# Editing a nanobody against a DUF5615 domain-containing protein

The target is a DUF5615 domain-containing protein from Cyanophyceae: MKLLFDENLSPKLPNRLSDIFPNSLHARDVGMKAKIDPIVWDYAKDNDLIIVSKDADMHDLSLVFGNPPKVIWIRLGNCSTLQVENLLRQEFRAIELFYEDQTLSLLALS

The starting nanobody, numbered sequentially rather than by an antibody scheme: DVQLQASGGGSVQAGGSLRLSCVASQNISVNTLMGWYRQVPGSQRERVALIYDDRTAYAGSVEGRFTISRDNAKNSIYLQMNNLKPEDSAVYYCRASLDGSYWGQGTQVTVSS

Predicted complex (target, then binder):
Amino acid sequence: MKLLFDENLSPKLPNRLSDIFPNSLHARDVGMKAKIDPIVWDYAKDNDLIIVSKDADMHDLSLVFGNPPKVIWIRLGNCSTLQVENLLRQEFRAIELFYEDQTLSLLALS
Amino acid sequence: DVQLQASGGGSVQAGGSLRLSCVASQNISVNTLMGWYRQVPGSQRERVALIYDDRTAYAGSVEGRFTISRDNAKNSIYLQMNNLKPEDSAVYYCRASLDGSYWGQGTQVTVSS
């Protein structure tokens, strides 16, 4: 499973999580800045990336753009990079089940 | 900085139709998430329909009955509501997601059985 972290998350997350989410990317790594840009969504779809974001609009955008790509919505509010990393590690099994279910488009984590 | 004006509500019997309009005070890009939401007193506001460029999404309870559309020349989105049911009665709000959330004032829809 590969993740694409949106611009509002730390660009260090791909490397910090490389043991369980190898080959993950940050929006900076692909020269993409806008979470609502169809190009970002098509890139994630074409490269089997799960979009990860804290933005409350991600649920609505997931409904509009469809699955794939899948979306992980981080509902921690004001949180550190370590808190995001720990949540993704803690929920790894839930993320695996989510990834394998073709009917699921969005996973909210808190 | 952006103002949204919702209109077109009213009273109609079940099975009837209404068309809601939402006019923005300035030009809004097609790459802006817009939508219609509704609220019954004492409940949370619920999503009804979304539009981004040519992409749309609907709540399951309205799919096949409601159609969202956009007219960029008029800075407007619309909600065509067909085969209306009493459970569709609510205040309907339009929303634009720009640098923040912008909401219209709302328009009342009342469907009698």
């Amino acid at each position: 499973m590969k993740l694409l972290f949106d611009e509002n998350l730390s660009p260090k997350l791909p490397n910090r999580l490389s043991d369980i989410f190898p080959n993950s990317l940050h929006a900076r790594d692909v020269g993409m800045k806008a979470k609502i840009d169809p190009i970002v969504w098509d890139y994630a779809k074409d490269n089997d990336l799960i979009i990860v974001s804290k933005d409350a609009d991600m649920h609505d955008l997931s409904l509009v753009f469809g699955n794939p790509p899948k979306v992980i919505w981080i509902r921690l509010g004001n949180c550190s990079t370590l808190q995001v990393e720990n949540l993704l590690r803690q929920e790894f099994r839930a993320i695996e089940l989510f990834y394998e279910d073709q009917t699921l488009s969005l996973l909210a984590l808190s | 900085d952006v103002q949204l004006q919702a209109s077109g509500g009213g009273s109609v019997q079940a099975g009837g139709s209404l068309r809601l309009s939402c006019v923005a005070s300035q030009n809004i890009s097609v790459n802006t998430l817009m939508g219609w939401y509704r609220q019954v007193p004492g409940s949370q506001r619920e999503r009804v329909a979304l539009i981004y460029d040519d992409r749309t999404a609907y709540a399951g309870s309205v799919e096949g009955r409601f159609t969202i559309s956009r007219d960029n020349a008029k800075n407007s989105i619309y909600l065509q509501m067909n085969n209306l049911k009493p459970e569709d009665s609510a205040v309907y709000y339009c929303r634009a997601s720009l640098d923040g959330s912008y909401w219209g004032q709302g328009t009342q829809v009342t469907v009698s059985s």

Every structure and binding outcome here comes from computation, not experiment.

## Leu33→Asn/Arg55→His

The binder's Leu33, in CDR1, rests against the target's Asp60 and Leu61, while its Arg55, in CDR2, lies on the target's Val64 and Phe65. This mutant is predicted to bind worse than the starting design, and its placement on the target is uncertain. Both edits may weaken nonpolar packing, since asparagine is polar and histidine lacks arginine's reach.

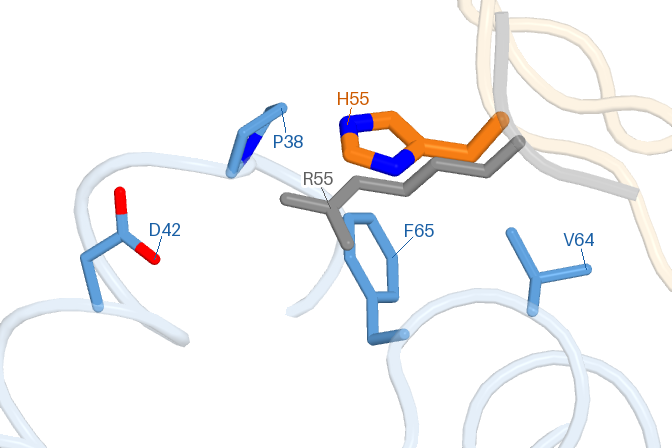
Arg55→His near the target's Pro38, Asp42, Val64 and Phe65, with the old side chain gray, the new one orange and target residues blue. These views use one predicted model apiece and draw its polar contacts as dashes; the text goes by what most predictions agree on, which may be fewer bonds.

## Arg55→Asp/Arg95→Lys

The edit at 55 is now paired with one in CDR3, where the binder's Arg95 forms salt bridges with the target's Asp57 and Asp60. Computed binding goes down sharply, and no reliable binding position emerges. Lysine keeps the charge but loses arginine's broad hydrogen-bonding head, while aspartate brings a negative charge to a greasy patch. Either could be responsible.

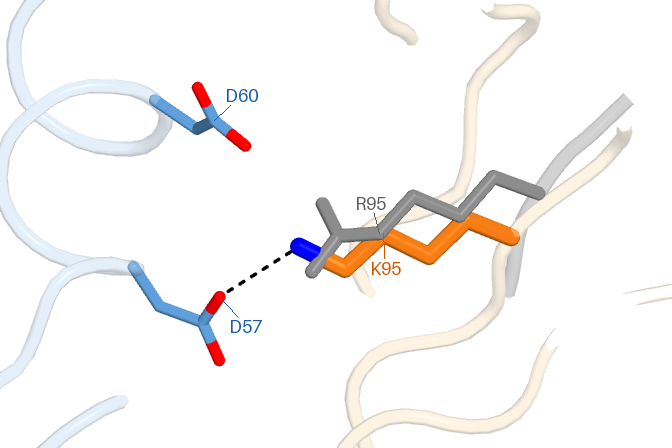
Arg95→Lys beside the target's Asp57 and Asp60.

## Asn31→Phe/Tyr52→Phe/Ala57→Lys

The binder's Asn31 grazes the target's Ile36. Its Tyr52 hydrogen-bonds to the Ile36 backbone and packs against Ile36, Pro38, Val64 and Phe65, and its Ala57 touches the target's Leu63 and Val64. The result is a large predicted loss, with no dependable model of the complex. A long, charged lysine may fit poorly where alanine meets nonpolar residues, though the edits are not tested separately.

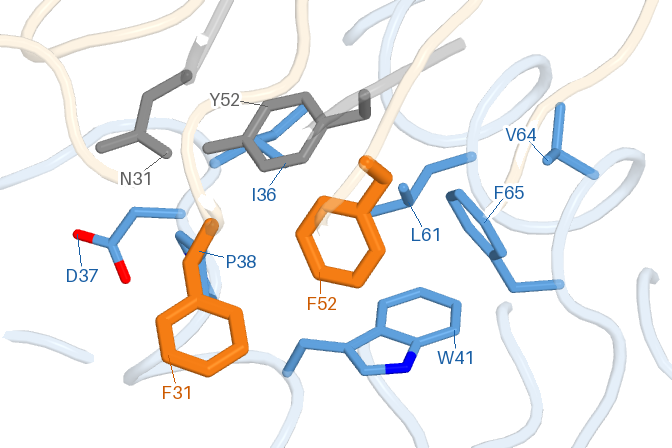
Tyr52→Phe and Asn31→Phe with the target's Ile36, Pro38, Trp41 and Phe65.

## Tyr52→Leu/Arg55→Tyr/Arg95→Tyr

These edits replace the binder's Tyr52 and Arg55, which both touch the target's Val64 and Phe65, along with Arg95, the partner of its Asp57 and Asp60. The mutant ranks far worse, and its orientation is unresolved. Giving up both the ring at 52 and the charge at 95 plausibly weakens the nonpolar and ionic sides of the interface together.

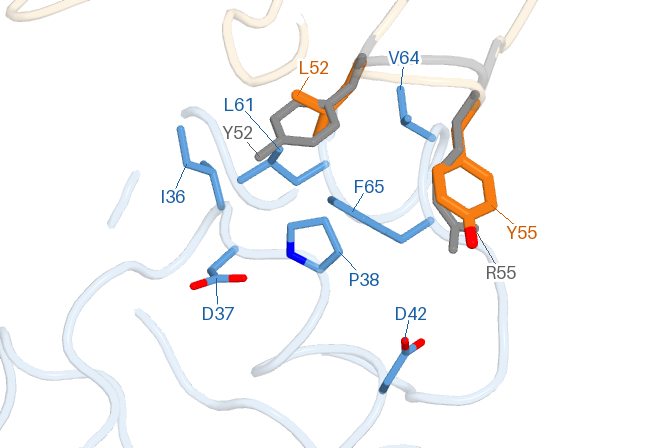
Tyr52→Leu and Arg55→Tyr, overlaid on the earlier pose, near the target's Pro38, Asp42, Val64 and Phe65.

## Leu50→Thr/Tyr52→Met

In CDR2, the binder's Leu50 packs against the target's Asp60, Leu63 and Val64, and Tyr52 spans the surface from Ile36 to Phe65. The pair of edits is predicted to destabilize the complex severely, leaving no trustworthy contacts to read. Threonine is shorter and more polar than leucine, and flexible methionine may be a poor substitute for a flat ring.

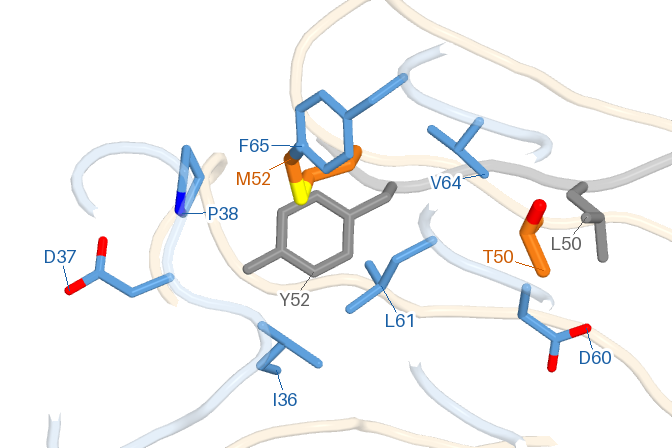
Tyr52→Met and Leu50→Thr facing the target's Ile36, Pro38, Asp60 and Val64.

## Leu33→Tyr/Tyr52→Lys/Ala57→Trp

All three binder residues meet nonpolar target side chains: Leu33 touches Leu61, Tyr52 touches Pro38 and Phe65, and Ala57 touches Leu63 and Val64. Predicted binding falls steeply, and the nanobody finds no convincing position. The larger rings may crowd the interface, while lysine would put a charge on a surface that favors hydrocarbon.

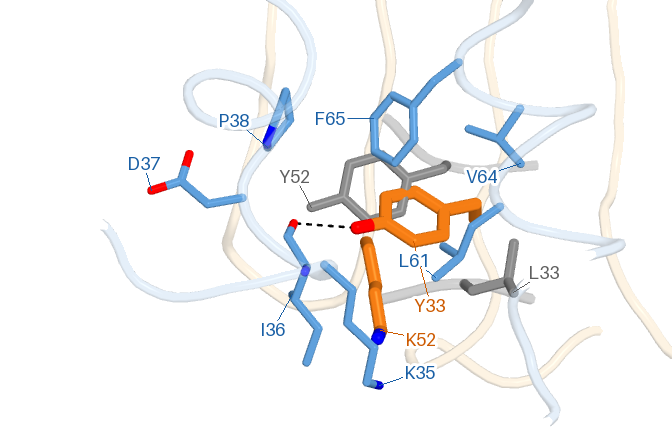
Leu33→Tyr and Tyr52→Lys near the target's Ile36, Pro38, Leu61 and Phe65.

## Leu50→Ser/Ser97→Asn

The binder's Leu50 covers the target's Asp60, Leu63 and Val64, and its Ser97, in CDR3, hydrogen-bonds to the target's Asp57. This mutant is predicted to bind much worse, with its docking left in doubt. Serine probably leaves a gap at 50, and the longer asparagine may not reproduce the hydrogen bond at 97.

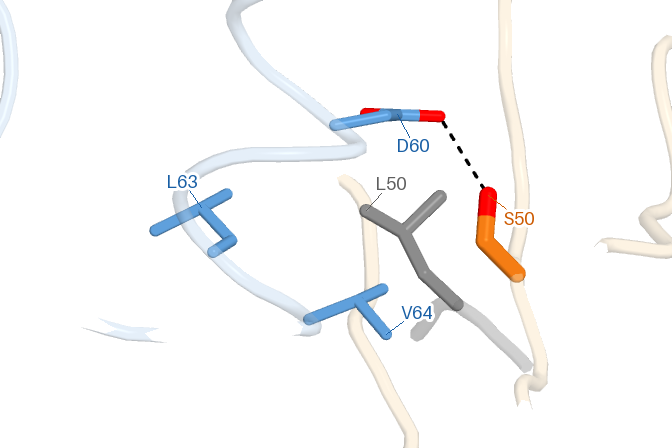
Leu50→Ser opposite the target's Asp60, Leu63 and Val64.

## Leu50→Tyr/Arg55→Phe/Arg95→His

Rings replace the binder's Leu50 and Arg55, both in contact with the target's Val64, and Arg95, which pairs with the target's aspartates. Again there is a large predicted loss and no settled arrangement. Histidine is short and mostly neutral, so it is unlikely to keep the salt bridges, and tyrosine may be too bulky at 50. The starting design remains the running best.

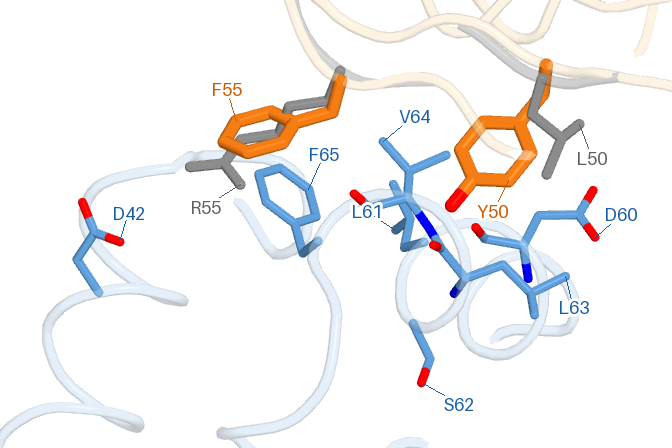
Leu50→Tyr and Arg55→Phe, overlaid on the earlier pose, with the target's Asp60, Leu63, Val64 and Phe65.

## Thr32→Pro/Tyr52→Phe/Ala57→Gly

The binder's Thr32, in CDR1, has no lasting target contact. Its Tyr52 hydrogen-bonds to the target's Ile36 backbone amid nonpolar packing, and its Ala57 sits on Leu63 and Val64. Computed binding goes up, and this mutant becomes the running best.

The nanobody shifts on the target. Phe52 has no hydroxyl for the hydrogen bond, but it packs against the target's Ile36, Asp37, Pro38, Trp41, Leu61 and Phe65. Pro32 brushes the target's Ala34, Ile36 and Pro38, and Gly57 only skims Val64 and Phe65. The binder's Leu33 trades the target's Asp60 for Ile36 and Asp57.

Removing the hydroxyl and the alanine methyl may let the ring settle into a more enclosed hydrophobic site. Phe52 also appeared in a much weaker predicted binder, alongside Phe31 and Lys57, so the credit belongs to the combination.

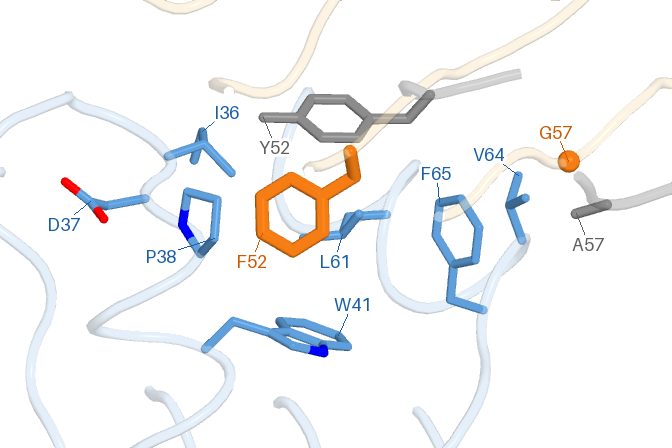
Tyr52→Phe and Ala57→Gly with the target's Ile36, Pro38, Trp41, Leu61, Val64 and Phe65.

## Leu33→Gln/Gly100→Leu/Ser101→Phe

In the running best, the binder's Leu33 contacts the target's Ile36, Asp57 and Leu61. In CDR3, Gly100 lightly touches the target's Lys35, and Ser101 hydrogen-bonds to Lys35 and Asp57. The mutant ranks far worse and cannot be placed with confidence. Phenylalanine cannot make serine's side-chain hydrogen bonds, and the added bulk may keep the loop from approaching the target.

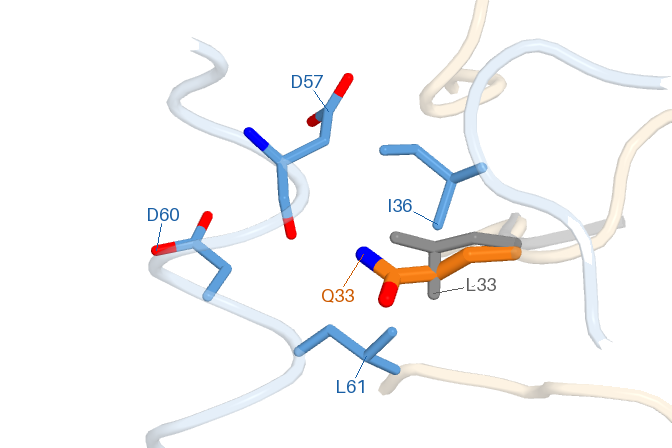
Leu33→Gln, overlaid on the earlier pose, near the target's Ile36, Asp57, Asp60 and Leu61.

## Asn31→Phe/Leu98→Gly

Both binder residues are peripheral: Asn31 just reaches the target's Pro38, and Leu98, in CDR3, just reaches its Lys35. The edits are predicted to stabilize the complex, and both are carried forward.

Gly98 makes backbone-to-backbone hydrogen bonds with the target's Lys35 and Ile36, while the binder's Ser101 loses its bond to Lys35. Phe31 has no stable target contact. Glycine's flexibility likely lets CDR3 line up with the target's loop, although a contribution from Phe31 cannot be excluded.

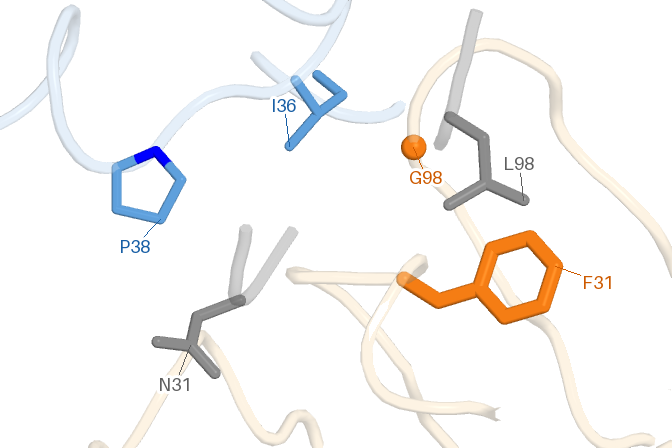
Leu98→Gly and Asn31→Phe with the target's Ile36 and Pro38.

## Leu50→Arg/Arg95→Glu/Gly98→Thr

The binder's Leu50 now packs on the target's Asp60, Val64 and Phe65, its Arg95 pairs with Asp57, and its Gly98 bonds to the backbone of Lys35 and Ile36. Computed binding drops heavily, and no credible complex forms. Each edit has a plausible cost: arginine puts charge on a nonpolar patch, glutamate should repel the target's Asp57, and threonine restricts the backbone.

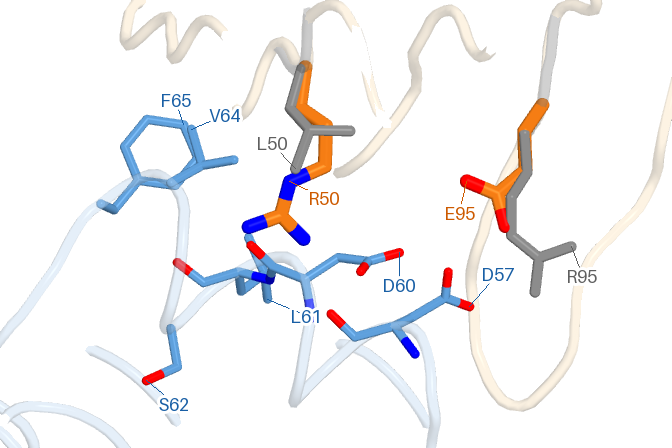
Leu50→Arg and Arg95→Glu, overlaid on the earlier pose, facing the target's Asp57, Asp60, Val64 and Phe65.

## Leu50→Phe/Arg55→Tyr

The binder's Leu50 and Arg55 both touch the target's Phe65, and in the running best Arg55 also forms a salt bridge with the target's Asp42. This mutant is predicted to bind far worse, with an uncertain binding mode. Tyrosine cannot keep that ion pair, and phenylalanine, though nonpolar, may be the wrong shape for leucine's space.

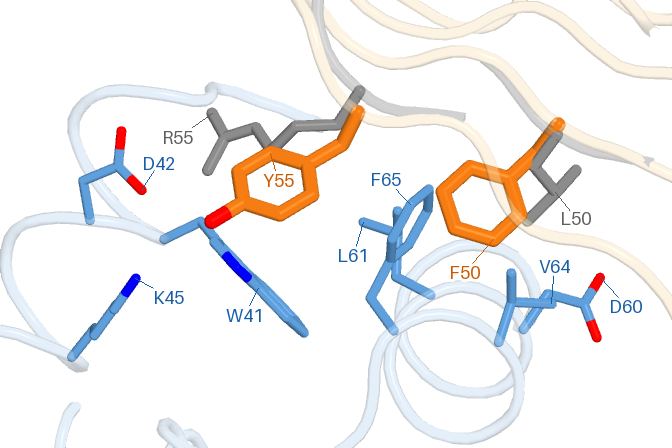
Arg55→Tyr and Leu50→Phe, overlaid on the earlier pose, near the target's Asp42, Asp60, Val64 and Phe65.

## Pro32→Thr/Phe52→Leu/Gly57→Leu

The binder's Pro32 rests on the target's Pro38, Phe52 nestles among Asp37, Pro38, Trp41, Leu61 and Phe65, and Gly57 lies just within reach of Val64 and Phe65. Replacing them brings a large predicted loss and an ill-defined complex. Leucine may underfill the ring's site at 52 and overfill the space at 57, while threonine could loosen CDR1.

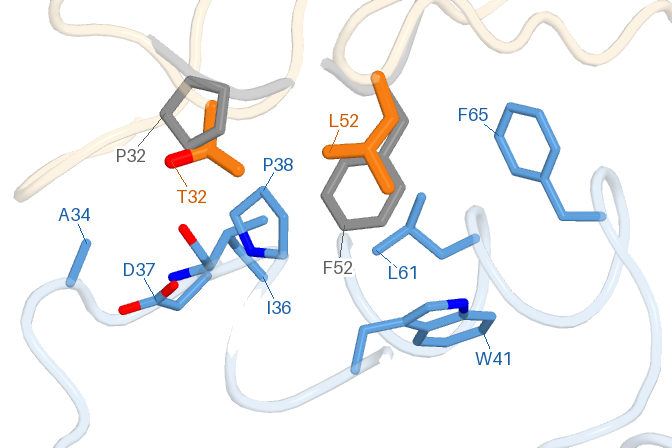
Phe52→Leu and Pro32→Thr, overlaid on the earlier pose, with the target's Pro38, Trp41, Leu61 and Phe65.

## Leu33→Asn/Ser101→Asp

The binder's Leu33 packs against the target's Ile36, Asp57 and Leu61, and its Ser101 hydrogen-bonds to Asp57. The mutant ranks much worse than the running best.

Asn33 stays against the target's Ile36 and gains a hydrogen bond to its backbone, but loses the other packing. Asp101 makes no lasting contact, probably because the target's Asp57 repels it. The binder's Arg55 also comes close to the like-charged Lys45 of the target. The new hydrogen bond apparently cannot offset these costs.

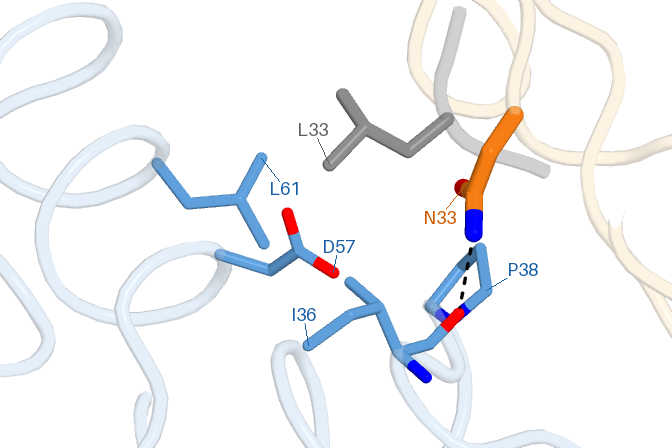
Leu33→Asn with the target's Ile36, Pro38, Asp57 and Leu61.

## Met34→Leu/Gly100→Ser

Neither the binder's Met34, in CDR1, nor its Gly100, in CDR3, has a consistent target contact in the running best. The mutant gives a predicted gain, and both edits are kept.

The new side chains also stay clear of the target. The binder's Leu50 picks up the target's Leu61, while Leu33 loses Ile36 and Leu61, and Tyr37 stops packing on Asp60. These contacts do not explain the gain, which may come from subtle changes within the nanobody.

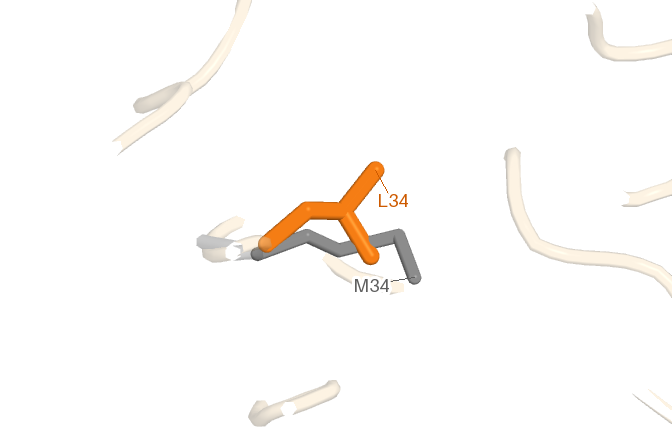
Met34→Leu, with no target residue close enough to be drawn.

## What the target wants from a binder

The best design overall carries Asn31→Phe/Thr32→Pro/Met34→Leu/Tyr52→Phe/Ala57→Gly/Leu98→Gly/Gly100→Ser. It is predicted to bind far better than the start, with a confidently modelled interface.

Its sequence is: DVQLQASGGGSVQAGGSLRLSCVASQNISVFPLLGWYRQVPGSQRERVALIFDDRTGYAGSVEGRFTISRDNAKNSIYLQMNNLKPEDSAVYYCRASGDSSYWGQGTQVTVSS

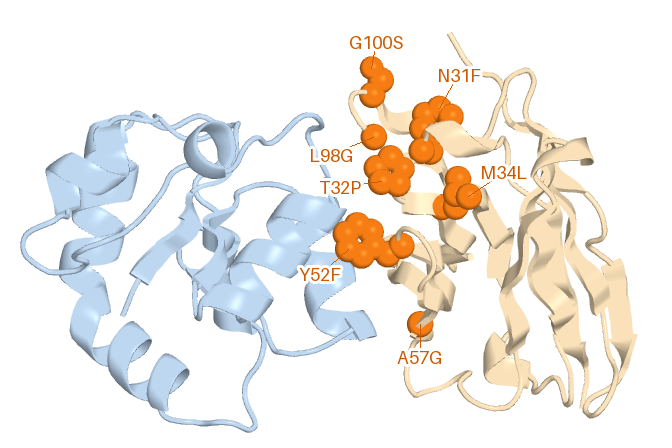
The final complex, with the target pale blue, the binder pale orange and side chains that differ from the start shown as orange spheres.

Every mutant combines edits, so preferences at single positions are inferences. The predictions favor a nonpolar center in CDR2. An aromatic ring at binder position 52, phenylalanine in the best design, covers the target's Ile36, Pro38, Trp41, Leu61 and Phe65. Leucine at 50 packs on the target's Asp60, Leu61, Val64 and Phe65. Around them, the binder's Pro32 meets Pro38, and its framework Arg47 lies along Asp60, Leu63 and Val64.

The target's acidic residues call for positive charges and hydrogen-bond donors. The binder's Arg55 pairs with Asp42, its Arg95 and Ser97 engage the target's Asp57, and its framework Tyr37 hydrogen-bonds to Asp60. Glycine appears to suit binder positions 57 and 98, where room and backbone freedom may matter more than a side chain.

The predictions disfavor mutants that replace the binder's Leu33, Leu50, Arg55 or Arg95, remove the ring at 52, add bulk at 57, or bring negative charge toward the target's aspartates.